The starting design was an antibody Fv modelled against a helix-turn-helix domain-containing protein from Endozoicomonas.

Target: MDKPTPGEVIRTYRESRGITLTSMSRVLYCSKSELSLFENNRKPIGKLRRLLWSTIIPEWTPDMLTHEGQKPCNDWQ

Starting design: VH: QITLKESGPTLVKPTQTLTLTCTVSGFSLKSANVHWIRQPPGKALEWLGVIHTLGYTTYNAAFMSRLTITKDNSKNQVVLTMNNMDPVDTATYYCARNESWDDYLDYWGQGTLVTVSS VL: DIQMTQSPSSLSASVGDRVTITCKASQDIEDDVAWYQQKPGKAPKLLIYDASNRFTGVPDRFSGSGYGTDFTFTISSLQPEDIATYFCQQYESQPKTFGQGTKLEIK

Structure prediction before any mutation:
Amino acid sequence: MDKPTPGEVIRTYRESRGITLTSMSRVLYCSKSELSLFENNRKPIGKLRRLLWSTIIPEWTPDMLTHEGQKPCNDWQ
Amino acid sequence: QITLKESGPTLVKPTQTLTLTCTVSGFSLKSANVHWIRQPPGKALEWLGVIHTLGYTTYNAAFMSRLTITKDNSKNQVVLTMNNMDPVDTATYYCARNESWDDYLDYWGQGTLVTVSS
Amino acid sequence: DIQMTQSPSSLSASVGDRVTITCKASQDIEDDVAWYQQKPGKAPKLLIYDASNRFTGVPDRFSGSGYGTDFTFTISSLQPEDIATYFCQQYESQPKTFGQGTKLEIK
């Protein structure tokens, strides 16, 4: 309903496509445990990861890139 | 205590639709995926599909034209519907879960034998 | 789909013996292998996950190893209650797939 967190966007992307944690962690260059923490909002996602992951997950449009002049993505704020 | 229990008819005629219910206890369907797996007598386990924490489904391509998996988080129920049953679909049907933070199936129901015969 | 080829299909051993069962995956699945014990008429029970980790309450005599495509499950000292069929299963990708099983009998 409200703006999803970056973690919720990752889980939505993964689950809607039937992707396992293992497969997704390979794509995102992180460990399975880190990915689980990110998806459950228990670990913040650093700026460089947010930039990289915005190129991989099209639904991830966080505003984290907006003040650098890139095409808008949703951001944590 | 984590439990899953399958219920539904044990005898179905060819061409009929099978409906099985998995009732879960001791965990939330919002935090775990629930899978349906079957085992034909004397044969290997076959994965049918999964309903994810957010309600998305993924089906084994071999069965996807005949399968629907739904859930009701408030009732702790996951429902398998399989159309156009055939005698080769005779099997024990299991539900099983993985938690949202792991991919392996840690708890299984006891299973229910479904016989499809004329 | 990832195929899991398990061997042997059946095995007969004496109490106290070391038992080894193998699974080979058709592609690299890292450590995303689980091993299950299934007694006649019962659901599978998880023994090993992530190739080598024992699940809660599983006796120390059960172990697993491997990475990539070749995986091994071992019972270090076979007990009478270990009569069962044992399956490997990959969960690296959907659809989840299972080995055909190894029926373990005690002489």

Antibody residues are marked HC (heavy chain) or LC (light chain) and numbered sequentially along each chain. CDR-H2 lay against the target helix bearing Arg11, Thr12, Glu15 and Ser16, while CDR-H3 reached target Thr20, Leu21 and Thr22. Acidic LC residues paired with target Arg26 and Lys32. All structures and binding effects described here were computed, not measured.

## Design 1: LC E30F

LC E30F, in CDR-L1, greatly improved predicted binding. LC Phe30 still rested against target Arg26, and although the glutamate's salt bridge was gone, LC Asp32 formed one instead, giving up its hydrogen bond to target Thr22. An aromatic ring may suit arginine's flat guanidinium group when nearby acids balance the charge. This design became the template for further mutations.

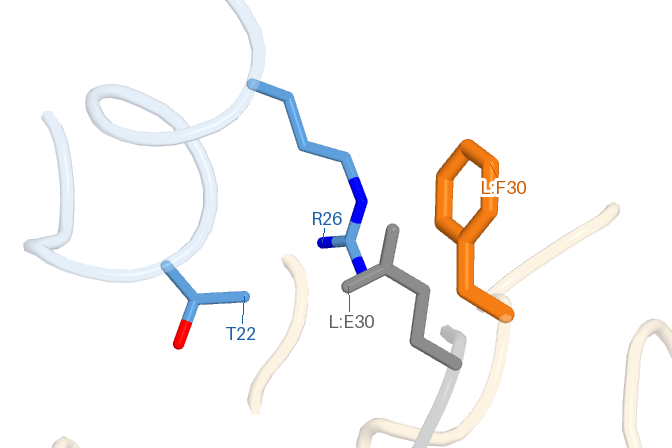
LC E30F beside target Thr22 and Arg26, with the old side chain gray, the new one orange and target residues blue. In every panel, a dashed line is a polar contact in that particular model; the text counts only contacts that most of the models share.

## Design 2: HC S100R and W101D

Combining HC S100R and W101D in CDR-H3 left predicted binding essentially unchanged. Both original residues had only grazed the target. Both replacements hydrogen-bonded to target Asn40, and HC Asp101 also bonded to target Ser36 and formed a salt bridge with Arg11. However, HC Arg100 brought positive charge close to that arginine, and HC Asp102 lost its salt bridge to target Lys32. Gains and losses may have cancelled, and the template was kept.

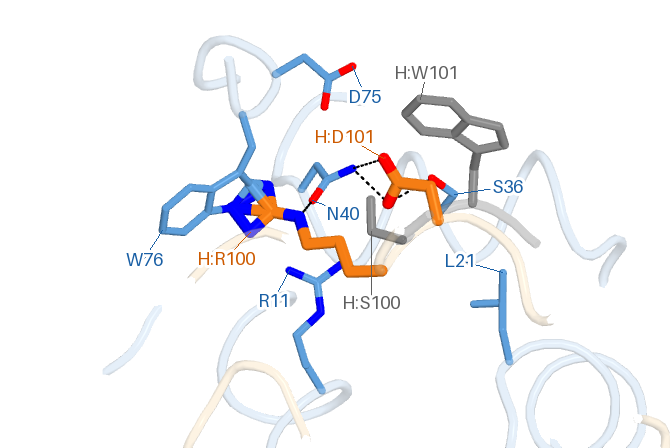
HC S100R and W101D with target Arg11, Ser36 and Asn40.

## Design 3: HC D103W

With HC D103W, predicted binding was greatly reduced, so the template stayed. HC Asp103, in CDR-H3, had hydrogen-bonded to the backbone of target Leu21 and Thr22 at the start of a helix, a natural site for a carboxylate. Tryptophan probably could not fill that role, though the model gave no reliable placement.

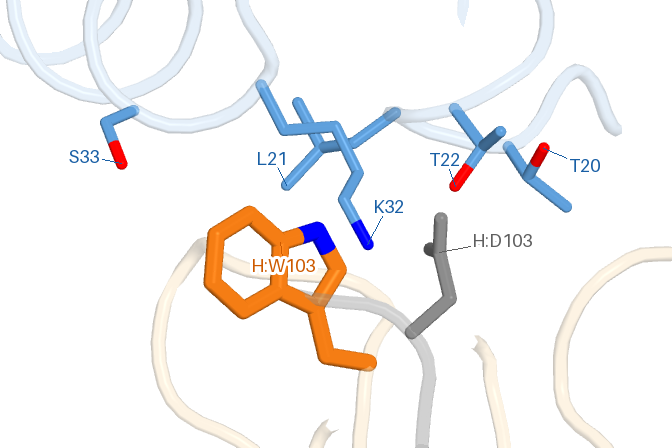
HC D103W with target Thr20, Leu21 and Thr22.

## Design 4: HC Y56F and S100D

HC Y56F and S100D together improved predicted binding, and both entered the template. In CDR-H2, HC Phe56 covered target Thr12, Glu15 and Ser16 as tyrosine had. HC Asp100 turned a marginal contact into a salt bridge with target Arg11 and hydrogen bonds with Ser36 and Asn40. These contacts could explain the gain, but neither mutation was tested alone.

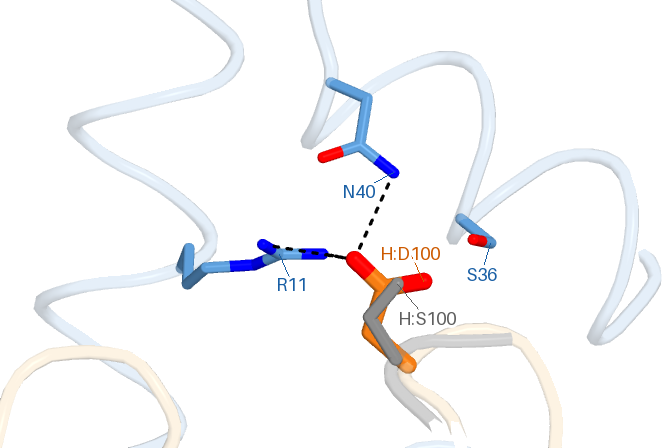
HC S100D with target Arg11, Ser36 and Asn40.

## Design 5: HC F56R

HC F56R sharply reduced predicted binding and was dropped. The complex could not be modelled with confidence. Plausibly, a flexible, charged chain was a poor substitute for a ring lying against the helix, even with target Glu15 nearby.

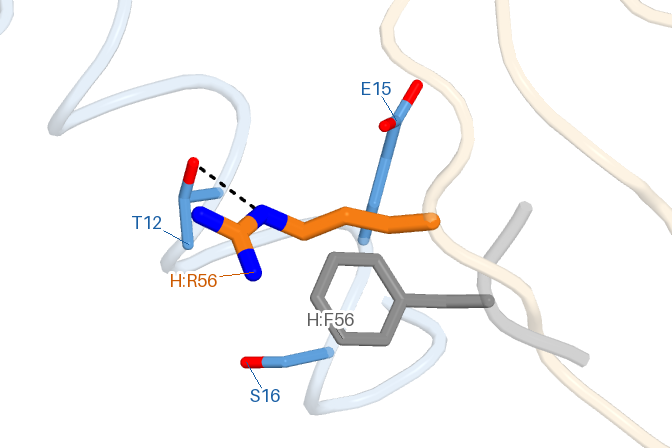
HC F56R with target Thr12, Glu15 and Ser16.

## Design 6: HC D103E

After HC D103E, predicted binding was about the same. The longer acid still touched target Thr20 and bonded to the Leu21 backbone. It lost its hydrogen bonds to target Thr22, which found a partner in LC Asp32. Keeping the carboxylate apparently sufficed, and the template retained aspartate.

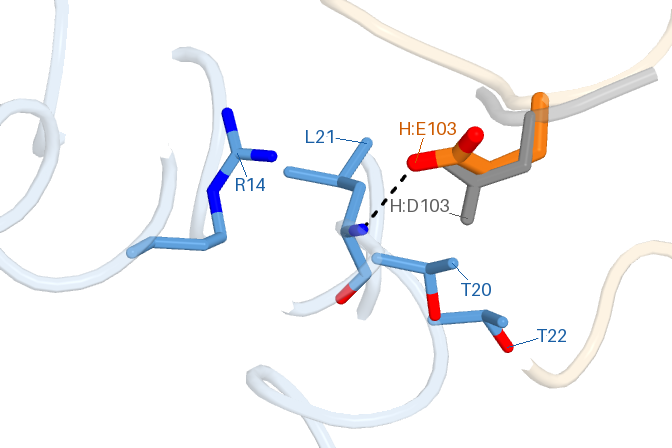
HC D103E with target Thr20, Leu21 and Thr22.

## Design 7: HC K30E and LC D50Y

Pairing HC K30E in CDR-H1 with LC D50Y in CDR-L2 greatly reduced predicted binding. HC Lys30 had only brushed target Arg11, and glutamate made no consistent contact. LC Tyr50 lay against target Lys32, which lost its salt bridges to both LC Asp50 and HC Asp102. Leaving that lysine unpaired was a likely cost, although the two mutations' effects could not be separated. Neither was kept.

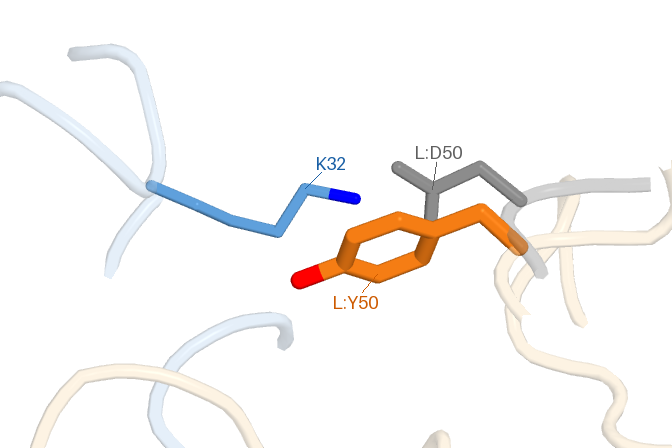
LC D50Y with target Lys32.

## Design 8: LC D50S and Q94R

The design carrying LC D50S and Q94R showed greatly reduced predicted binding and was set aside. Serine removed an acid that had paired with target Lys32, while arginine added charge where LC Gln94, in CDR-L3, had met target Thr20. Either could have been responsible, and the new contacts were too uncertain to interpret.

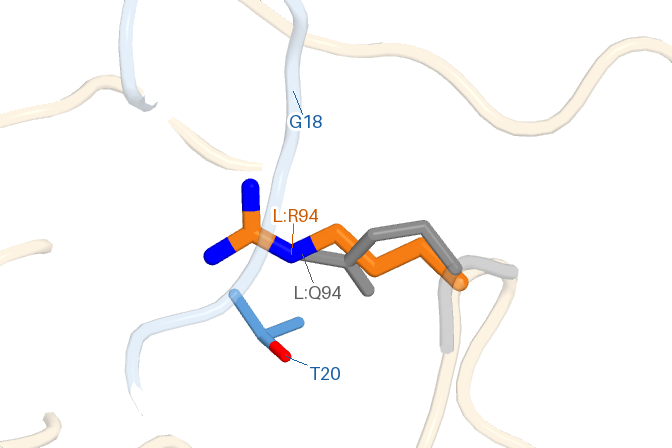
LC Q94R with target Gly18 and Thr20.

## Design 9: LC S93T

LC S93T, in CDR-L3, made no appreciable difference to predicted binding. Serine and threonine both only skimmed target Thr20, so the extra methyl group presumably had little to engage. The template kept serine.

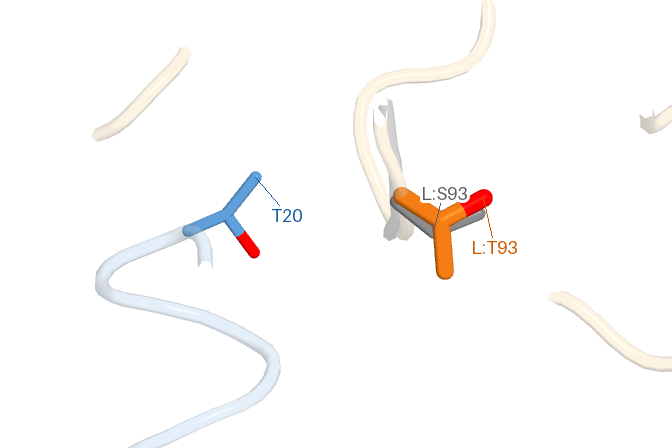
LC S93T with target Thr20.

## Design 10: HC T58N and LC E92Y

With HC T58N and LC E92Y, predicted binding was effectively unchanged, and the template stood. In CDR-H2, HC Asn58 made less contact with target Gly18 than threonine had. In CDR-L3, LC Tyr92 gave up a salt bridge to target Arg26 but kept a backbone hydrogen bond to Thr20 and added one to Ser23. Bonding through the backbone may make this position tolerant of different side chains.

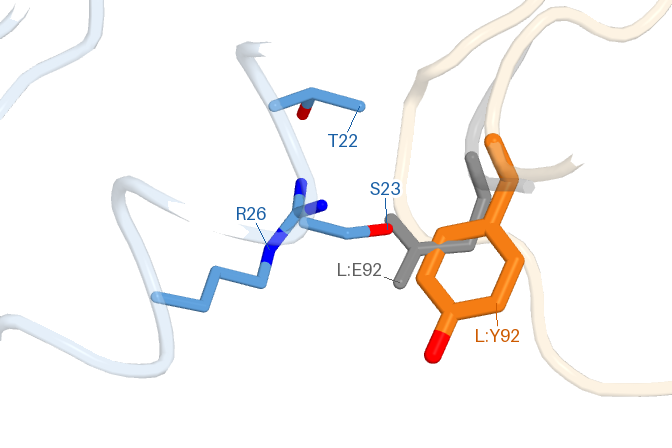
LC E92Y with target Thr22, Ser23 and Arg26.

## Design 11: HC D103S and LC F30L

Introducing HC D103S with LC F30L severely reduced predicted binding, and neither was carried forward. One removed the carboxylate beside target Leu21 and Thr22, the other the ring against target Arg26. Either loss may have mattered, but no dependable structure emerged.

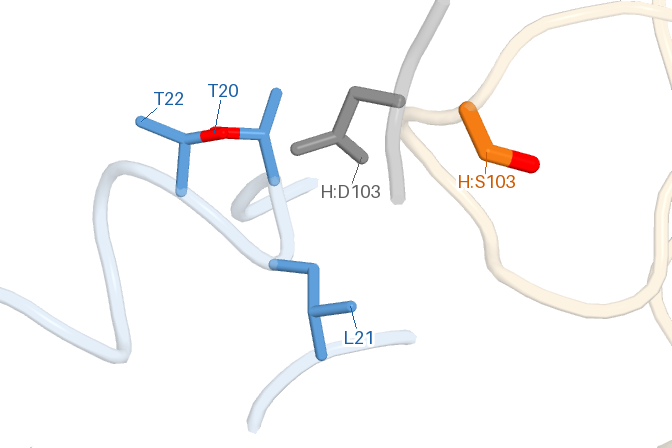
HC D103S with target Thr20, Leu21 and Thr22.

## Design 12: HC T53W

HC T53W, in CDR-H2, brought a large reduction in predicted binding and was discarded. HC Thr53 had held target Glu15 through backbone and side-chain hydrogen bonds. Tryptophan was perhaps too bulky to preserve this arrangement, although its position remained uncertain.

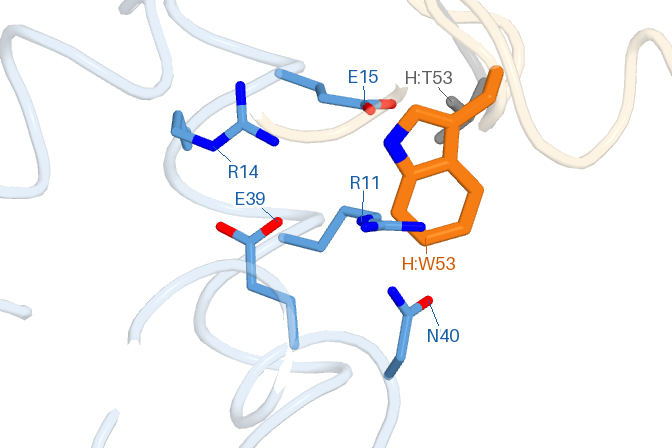
HC T53W, laid onto the template's pose, with target Arg11, Arg14 and Glu15.

## Design 13: HC F56I

Following HC F56I, predicted binding was greatly reduced, so phenylalanine stayed. Isoleucine touched the same target residues, but HC Thr58 lost its contact with target Gly18, as did LC Gln94 with target Thr20. A branched chain may fit this surface less well than a flat ring, though the contacts only partly explained so large a drop.

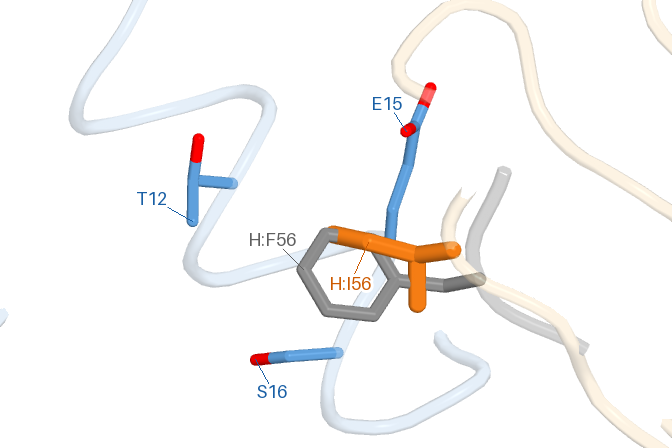
HC F56I with target Thr12, Glu15 and Ser16.

## Design 14: HC D100R

The charge reversal HC D100R greatly reduced predicted binding and was not retained. The salt bridge and packing with target Arg11 disappeared, along with the hydrogen bond to Asn40, leaving only the backbone bond to Ser36. Arginine had been tolerated in design 2, perhaps because there it replaced a loosely engaged serine and came with a new neighbouring acid.

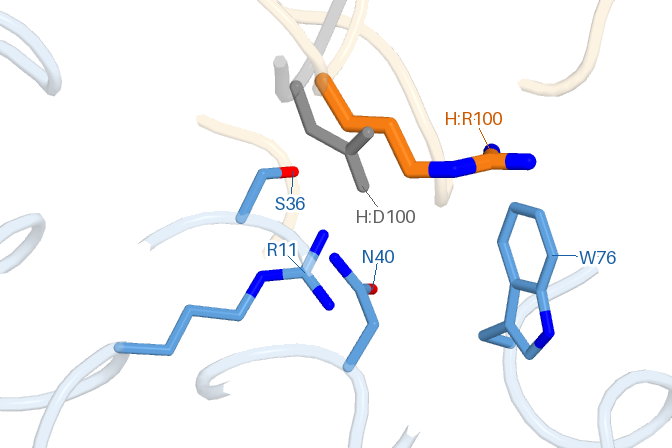
HC D100R with target Arg11, Ser36 and Asn40.

## Design 15: LC Q94Y

LC Q94Y improved predicted binding and joined the template. Where glutamine had contacted only target Thr20, tyrosine extended across Gly18, Ile19 and Thr20. Its broad ring probably covered this target loop more fully.

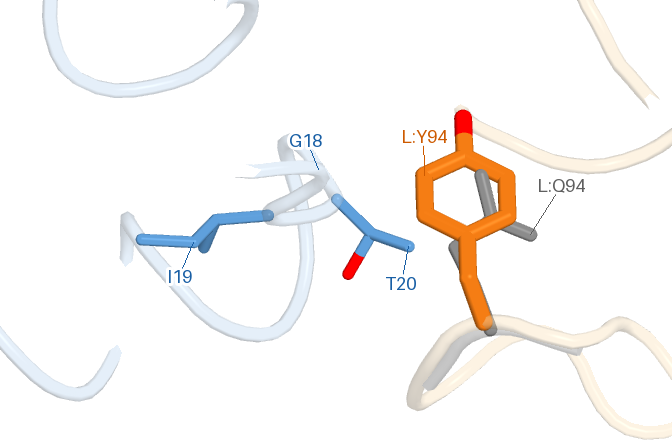
LC Q94Y with target Gly18, Ile19 and Thr20.

## The final design and what the target wants

Design 15 ranked highest in the series, with greatly improved predicted binding over the start. It carried HC Y56F and S100D together with LC E30F and Q94Y.

Final design: VH: QITLKESGPTLVKPTQTLTLTCTVSGFSLKSANVHWIRQPPGKALEWLGVIHTLGFTTYNAAFMSRLTITKDNSKNQVVLTMNNMDPVDTATYYCARNEDWDDYLDYWGQGTLVTVSS VL: DIQMTQSPSSLSASVGDRVTITCKASQDIFDDVAWYQQKPGKAPKLLIYDASNRFTGVPDRFSGSGYGTDFTFTISSLQPEDIATYFCQQYESYPKTFGQGTKLEIK

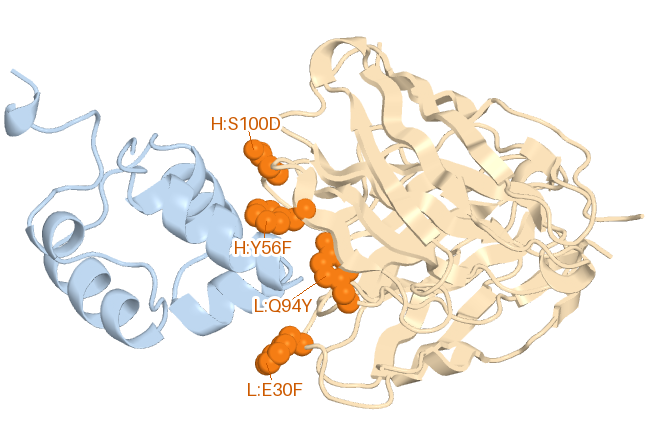
The final complex, with the target pale blue, the antibody pale orange and the mutated side chains as orange spheres.

The predictions favored aromatic rings at LC 30 against target Arg26, at HC 56 along the helix from Thr12 to Ser16, and at LC 94 over the loop from Gly18 to Thr20. They also favored acids: aspartate at HC 100 facing target Arg11, and aspartate or glutamate at HC 103 near the target Leu21 backbone. The top design kept LC Asp50 and HC Asp102 paired with target Lys32, LC acids around target Arg26, and the small, polar HC Thr53 bonded to target Glu15.

The predictions argued against tryptophan at HC 53 or 103, arginine or isoleucine at HC 56, and reversing the charge of HC Asp100. Removing LC Asp50 also looked risky, although it was only tried alongside other mutations. HC 58, LC 92 and LC 93 tolerated the substitutions tried, without predicted gain.